Side-chain changes in a nanobody designed against RsxG

The target was electron transport complex subunit RsxG from a Synergistales bacterium, possibly a single domain of it: MGYNLTVTPKGYGGLIEMVVGIDDEGKLIDIKILSHTETPGLGAKAADPAFSDQFEKKNVDRIVITKSAPTEENEVQAISGATITSSAVADGVNTALEYWSKNLKGEGNK

The starting binder was a nanobody: QVQLVESGGGLVQAGGSLRLACIASGRTSILFAMAWFRQAPGKEREFVAAIEWAGGSTYYGESVKGRFTISRDNAKNTVYLQMNRLKPEDTAVYFCAALPIVDLDPSDPANYLFWGQGTQVTVSS

Predicted structure:
Amino acid sequence: MGYNLTVTPKGYGGLIEMVVGIDDEGKLIDIKILSHTETPGLGAKAADPAFSDQFEKKNVDRIVITKSAPTEENEVQAISGATITSSAVADGVNTALEYWSKNLKGEGNK
Amino acid sequence: QVQLVESGGGLVQAGGSLRLACIASGRTSILFAMAWFRQAPGKEREFVAAIEWAGGSTYYGESVKGRFTISRDNAKNTVYLQMNRLKPEDTAVYFCAALPIVDLDPSDPANYLFWGQGTQVTVSS
Repeated sequence: MGYNLTVTPKGYGGLIEMVVGIDDEGKLIDIKILSHTETPGLGAKAADPAFSDQFEKKNVDRIVITKSAPTEENEVQAISGATITSSAVADGVNTALEYWSKNLKGEGNK
Repeated sequence: QVQLVESGGGLVQAGGSLRLACIASGRTSILFAMAWFRQAPGKEREFVAAIEWAGGSTYYGESVKGRFTISRDNAKNTVYLQMNRLKPEDTAVYFCAALPIVDLDPSDPANYLFWGQGTQVTVSS
């Protein structure tokens, strides 16, 4: 099935507690924002499906935040006016992906 | 993404003190905890101490409790290990490590993602 990895990247207002779902093959399944102190109407939208759904079902090594409409599978469009929050969420996802690659990947192959 | 550089190792007489530093650079805002481990020749890596990045909670291996103190300086992205009343058995390479995943056992080296290159501490009798 996969792994649920909890990370706490620092956003604009404070720590963002989030879970990153990664399958047995290292594919990003989804994210879930558990808690935050980001600004209402701005960074707080990180928990909204319009932003968080962009992380679903990605077969990528790393996520890159873009201000424009995404053109590559590894791109996620930032929340308008909340690039710091958007980048923090991407940092959390990328940390979880790296953790899987270095610490968990070998367990399925051994 | 995160690099760890240790410093402060060296040769010290038994009963003496030494202070190690670990400077973290890169995307340090994703870290949950930082730790010190040590490894003597022919032995497994041993947990020494850990500190949570945000909350400041500290953890110590039984062999160093009361003699070693872990601390942090957030302005310098640095974690320190103050080692007092050193003994010959404290001789080892000391490694700094960092853990970005919440609620993992801080004493288990397998849970750490980022590692420094190590600094030698030698305690002479």

The site on the target comprised a helical face bearing Asp91, Thr95, Glu98, Tyr99, Lys102 and Asn103, the strand residues Leu5, Thr6, Val7 and Glu17, and the loop residues Thr8, Pro9, Lys10 and Leu15. Residues are numbered sequentially along each chain, without an antibody numbering scheme. All structures and outcomes were computed rather than measured, and real binding may differ. Each mutant was made from, and compared with, the best design so far, called the reference.

The first mutant combined V102L and L113F in the binder's CDR3. Val102 had packed against target Thr6, with a hydrogen bond between their backbones, while Leu113 had rested on target Glu98, Tyr99 and Lys102. The mutant scored far below the reference and could not be placed confidently on the target. Either larger side chain may have disturbed the fit.

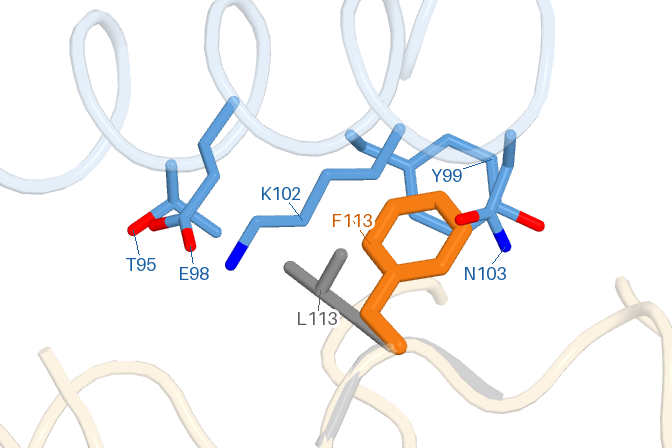
L113F overlaid on the reference pose, with the old side chain gray, the new one orange, and target Thr95, Glu98, Tyr99, Lys102 and Asn103 blue. Dashes in these pictures mark polar contacts in a single prediction; the discussion ignores those that don't recur across predictions.

S29G removed the side chain of a CDR1 serine whose backbone hydrogen-bonded to that of target Lys10. Predicted affinity fell sharply, and no reliable pose emerged. Glycine can make the same bond, so its flexibility may have unsettled the loop that presented it.

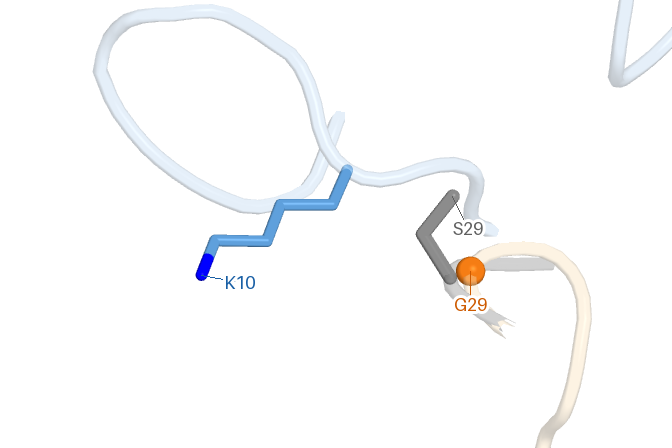
S29G overlaid on the reference pose, beside target Lys10.

F114W enlarged a CDR3 aromatic residue that had only grazed target Glu98. This mutant came out ahead in the prediction and became the reference. Trp114 lightly touched both Thr95 and Glu98 of the target. The broader ring perhaps covered the edge of the helix better, though such faint contacts are a thin explanation.

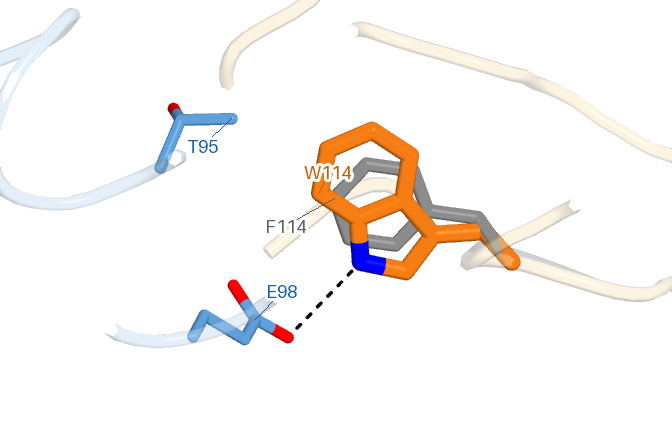
F114W beside target Thr95 and Glu98.

I101K put a charge into CDR3 where isoleucine had packed against target Leu5 and Tyr99. The mutant scored far below the reference, with no dependable binding mode. Lysine probably suited this nonpolar patch poorly, since burying its charge would be costly.

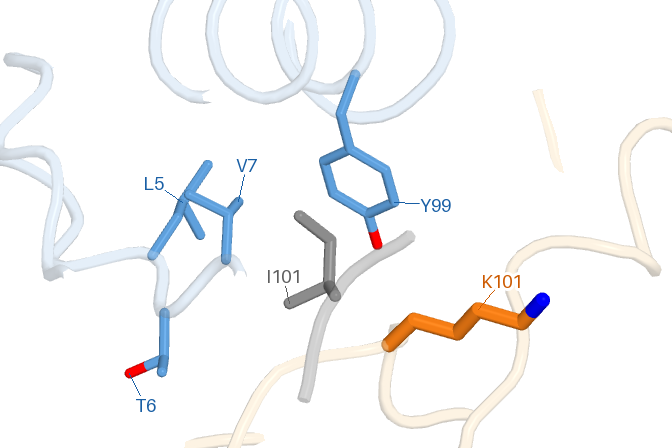
I101K among target Leu5, Thr6, Val7 and Tyr99.

V102F placed a ring on the binder residue that lay against target Thr6 and bonded to its backbone. Predicted affinity fell. Phe102 kept both interactions, but elsewhere binder Arg27 lost a hydrogen bond it made to target Thr95 in the reference. The ring gained no new partner and may have shifted the binder a little.

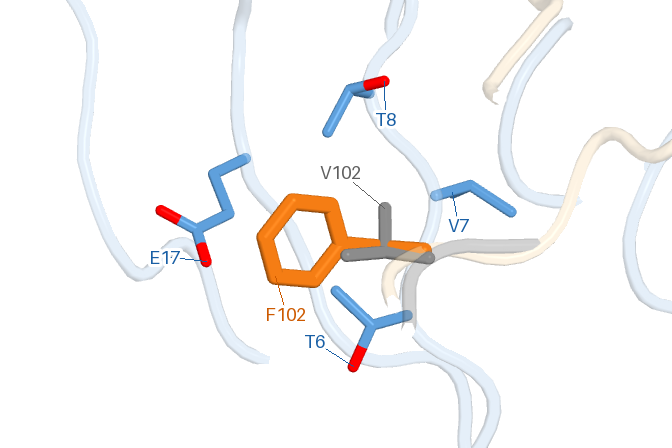
V102F near target Thr6, Val7, Thr8 and Glu17.

Y112N replaced a CDR3 tyrosine that hydrogen-bonded through its backbone to target Asn103. The mutant came out far behind in the prediction, and its placement was uncertain. A backbone bond does not itself require tyrosine, so the ring may have been supporting the shape of the binder's loop.

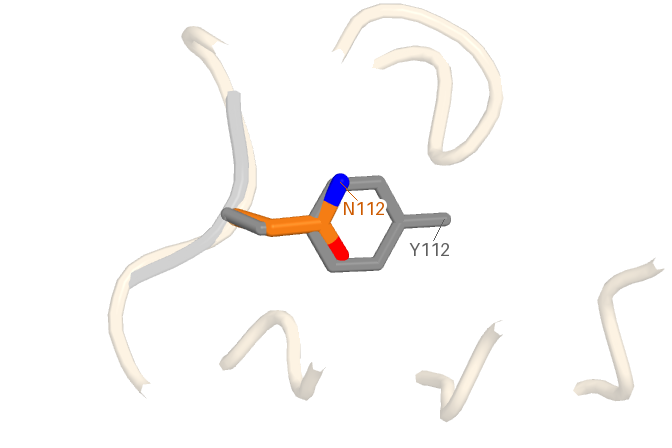
Y112N overlaid on the reference pose, with no target residue near enough to be drawn.

S29Y gave a bulky side chain to the CDR1 residue paired with the backbone of target Lys10. Predicted affinity dropped steeply, and the model settled on no clear pose. With both glycine and tyrosine faring badly, the loop seemed to need serine's particular combination of small size and moderate flexibility.

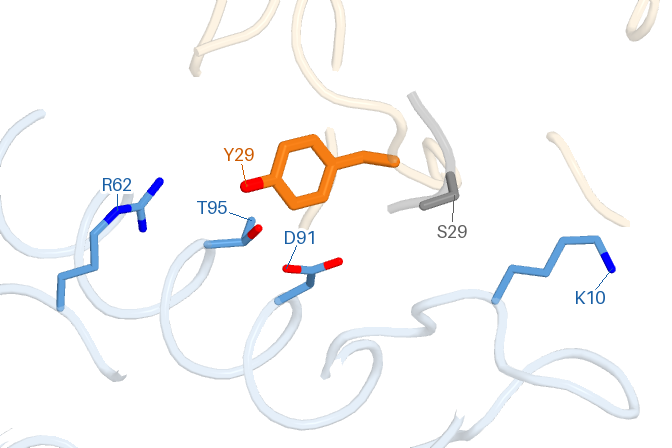
S29Y overlaid on the reference pose, with target Lys10, Arg62, Asp91 and Thr95.

F32H changed a CDR1 phenylalanine that had no steady contact with the target. The mutant scored above the reference and replaced it, carrying F114W along. His32 made no lasting contact either, so the contacts did not explain the gain.

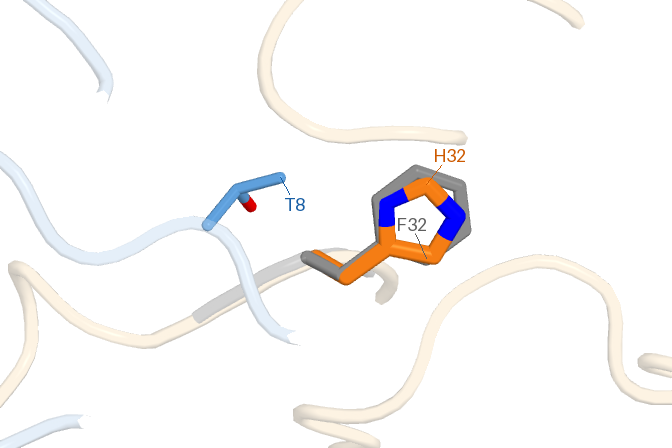
F32H near target Thr8.

L104G stripped the side chain from a CDR3 leucine that packed on target Tyr99. Predicted affinity fell a long way. Gly104 no longer touched the target consistently. The edit probably cost both nonpolar cover for the tyrosine ring and some stiffness in the loop.

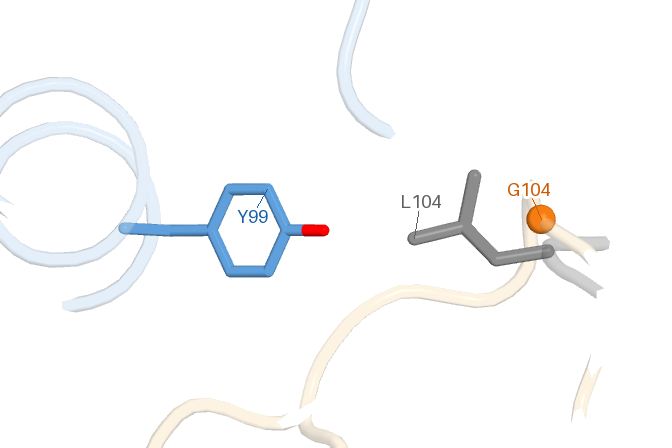
L104G beside target Tyr99.

I101V and A110I were made together in CDR3. Ile101 had spanned target Leu5 and Tyr99, and the backbone of Ala110 had bonded to target Asn103. The pair scored far below the reference. Ile110 kept its hydrogen bond, whereas Val101 reached Tyr99 but no longer Leu5. Like the lysine result, this suggested a need for a full-sized hydrophobic residue at position 101, although the added bulk at 110 could also have been responsible.

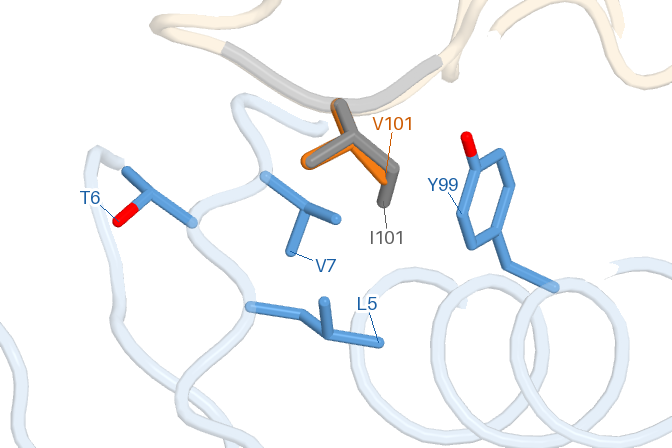
I101V among target Leu5, Thr6, Val7 and Tyr99.

P109T and L113T introduced threonines into CDR3. Pro109 had made no steady target contact, while Leu113 had packed on target Glu98, Tyr99 and Lys102. The mutant finished far behind in the prediction, without a trustworthy pose. Losing proline could have loosened the loop, and a short polar residue at 113 could have left the helix poorly covered.

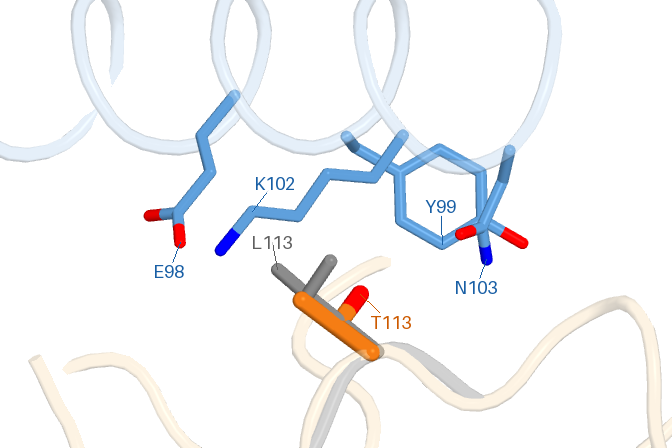
L113T overlaid on the reference pose, with target Glu98, Tyr99, Lys102 and Asn103.

S29H in CDR1 was paired with P100L in CDR3. Ser29 had bonded to the backbone of target Lys10, and Pro100 had sat against target Thr95 and Tyr99. Predicted affinity fell heavily, and the arrangement of the complex became uncertain. This agreed with the earlier sensitivity of position 29, but the loss of a rigid, well-packed proline was also a plausible cause.

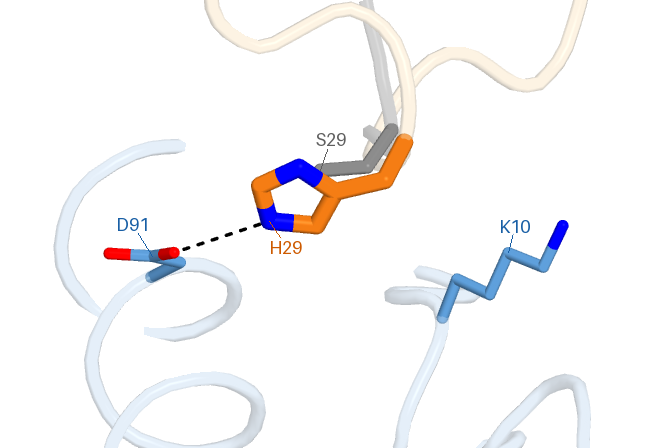
S29H near target Lys10 and Asp91.

I30S made a hydrophobic CDR1 residue small and polar. In the reference, Ile30 had packed on target Pro9. The mutant scored far lower. Ser30 lay against target Thr95 instead, which suggested that this contact was a poor substitute for nonpolar packing on the proline ring.

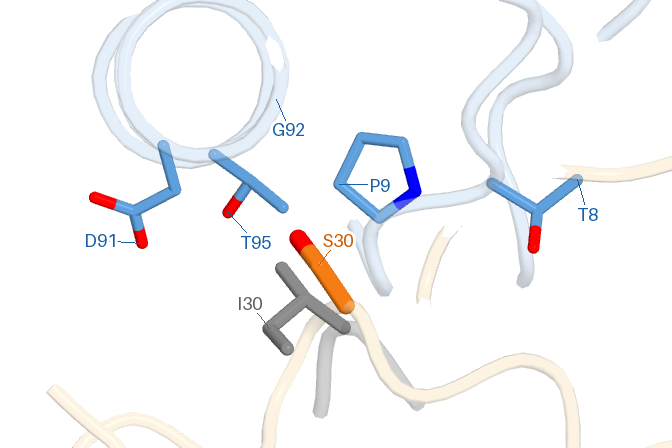
I30S among target Thr8, Pro9, Asp91, Gly92 and Thr95.

L99A and Y112H both lay in CDR3. Binder Leu99 had only brushed target Tyr99, and Tyr112 had made its backbone bond to target Asn103. The mutant came out far behind in the prediction and lacked a convincing pose. As with asparagine, histidine may have failed to reproduce a structural role of Tyr112, though shortening Leu99 might equally have undermined the loop.

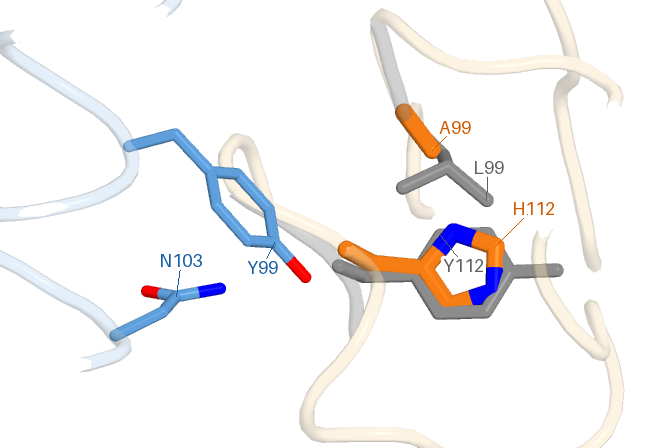
Y112H and L99A overlaid on the reference pose, with target Tyr99 and Asn103.

R27P in CDR1 was combined with L113H in CDR3. Arg27, which formed a salt bridge with target Asp91 in the starting design, by now hydrogen-bonded to target Thr95 and sat near the like charge of target Arg62. Leu113 still rested on target Glu98, Tyr99 and Lys102. Predicted affinity fell greatly, and the binder had no well-defined position. Proline may have distorted CDR1, or histidine may have fitted the helix badly. Phenylalanine, threonine and histidine at 113 had all accompanied large losses, but never as lone edits.

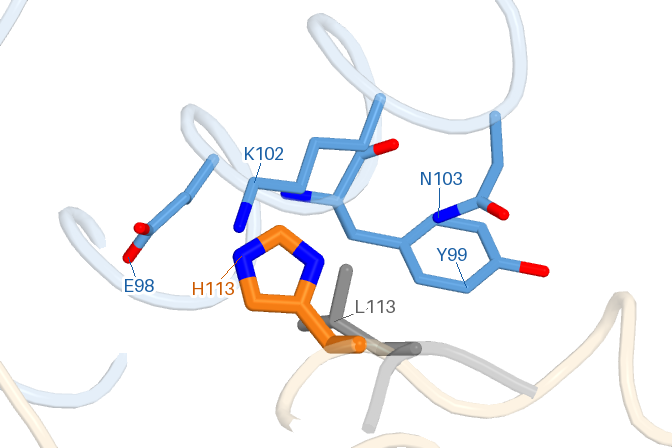
L113H among target Glu98, Tyr99, Lys102 and Asn103.

R27N and V102K removed a positive charge from CDR1 and added one to CDR3. Arg27 had bonded to target Thr95 while lying close to target Arg62, and Val102 had packed on target Thr6 and paired with its backbone. The mutant scored above the reference and took its place. Asn27 just touched target Asp91, and the binder's new Lys102 kept both interactions with Thr6 while adding a salt bridge to target Glu17. Unlike leucine or phenylalanine, lysine offered a charge to complement that glutamate, and asparagine presumably relieved repulsion from Arg62. Neither edit was tested alone, so the credit could not be divided.

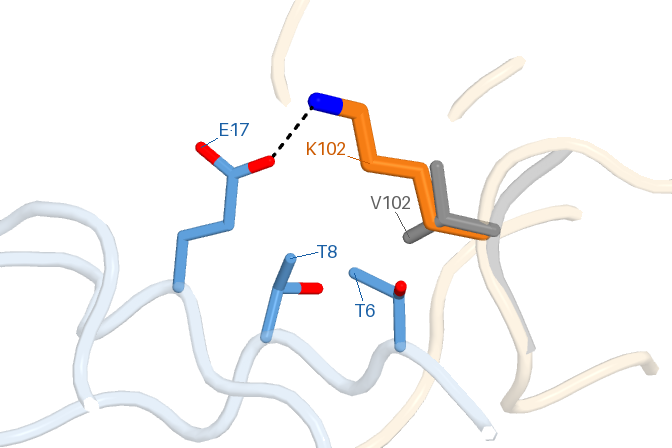
V102K near target Thr6, Thr8 and Glu17.

This mutant was the best design overall, carrying R27N, F32H, V102K and F114W: QVQLVESGGGLVQAGGSLRLACIASGNTSILHAMAWFRQAPGKEREFVAAIEWAGGSTYYGESVKGRFTISRDNAKNTVYLQMNRLKPEDTAVYFCAALPIKDLDPSDPANYLWWGQGTQVTVSS

It scored far above the starting nanobody, and its interface was predicted with confidence. That interface also included a hydrogen bond from Gln1 in the binder's framework to target Glu98.

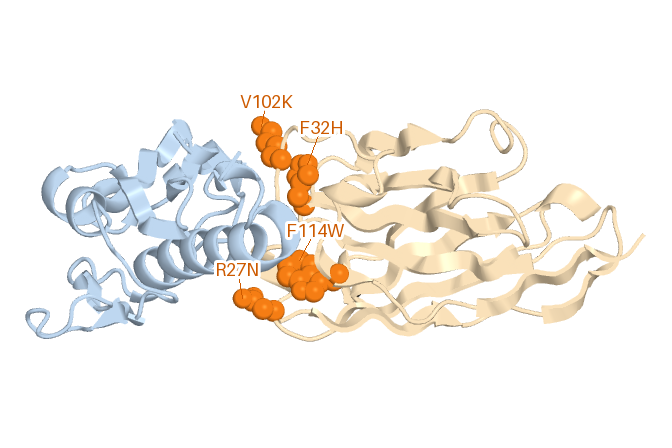
The whole final complex, with the target pale blue, the binder pale orange and the side chains that differ from the start as orange spheres.

For this target, the predictions favored nonpolar packing around its Tyr99, supplied by binder Pro100, Ile101 and Leu113, with Ile101 long enough to reach target Leu5. Leu104 was also worth keeping, although it was not among the final design's main contacts. A hydrophobic residue at binder position 30 suited target Pro9, and in the final design Ile30 packed on target Asp91 and Thr95 as well. Backbone hydrogen bonds ran from binder Ser29 to target Lys10, from binder Lys102 to target Thr6, from binder Ala110 and Tyr112 to target Asn103, and from binder Asn111 to target Tyr99. Side-chain identity still mattered at such positions, with serine preferred at 29 and tyrosine at 112.

Around this core, the predictions favored tryptophan at binder position 114, histidine at 32 and, as a pair, a neutral residue at 27 with a lysine at 102 facing target Glu17. They disfavored a charge at 101, a phenyl ring at 102, trimming the hydrophobic side chains at 30 or 104, and combinations that replaced Pro100 or Leu113.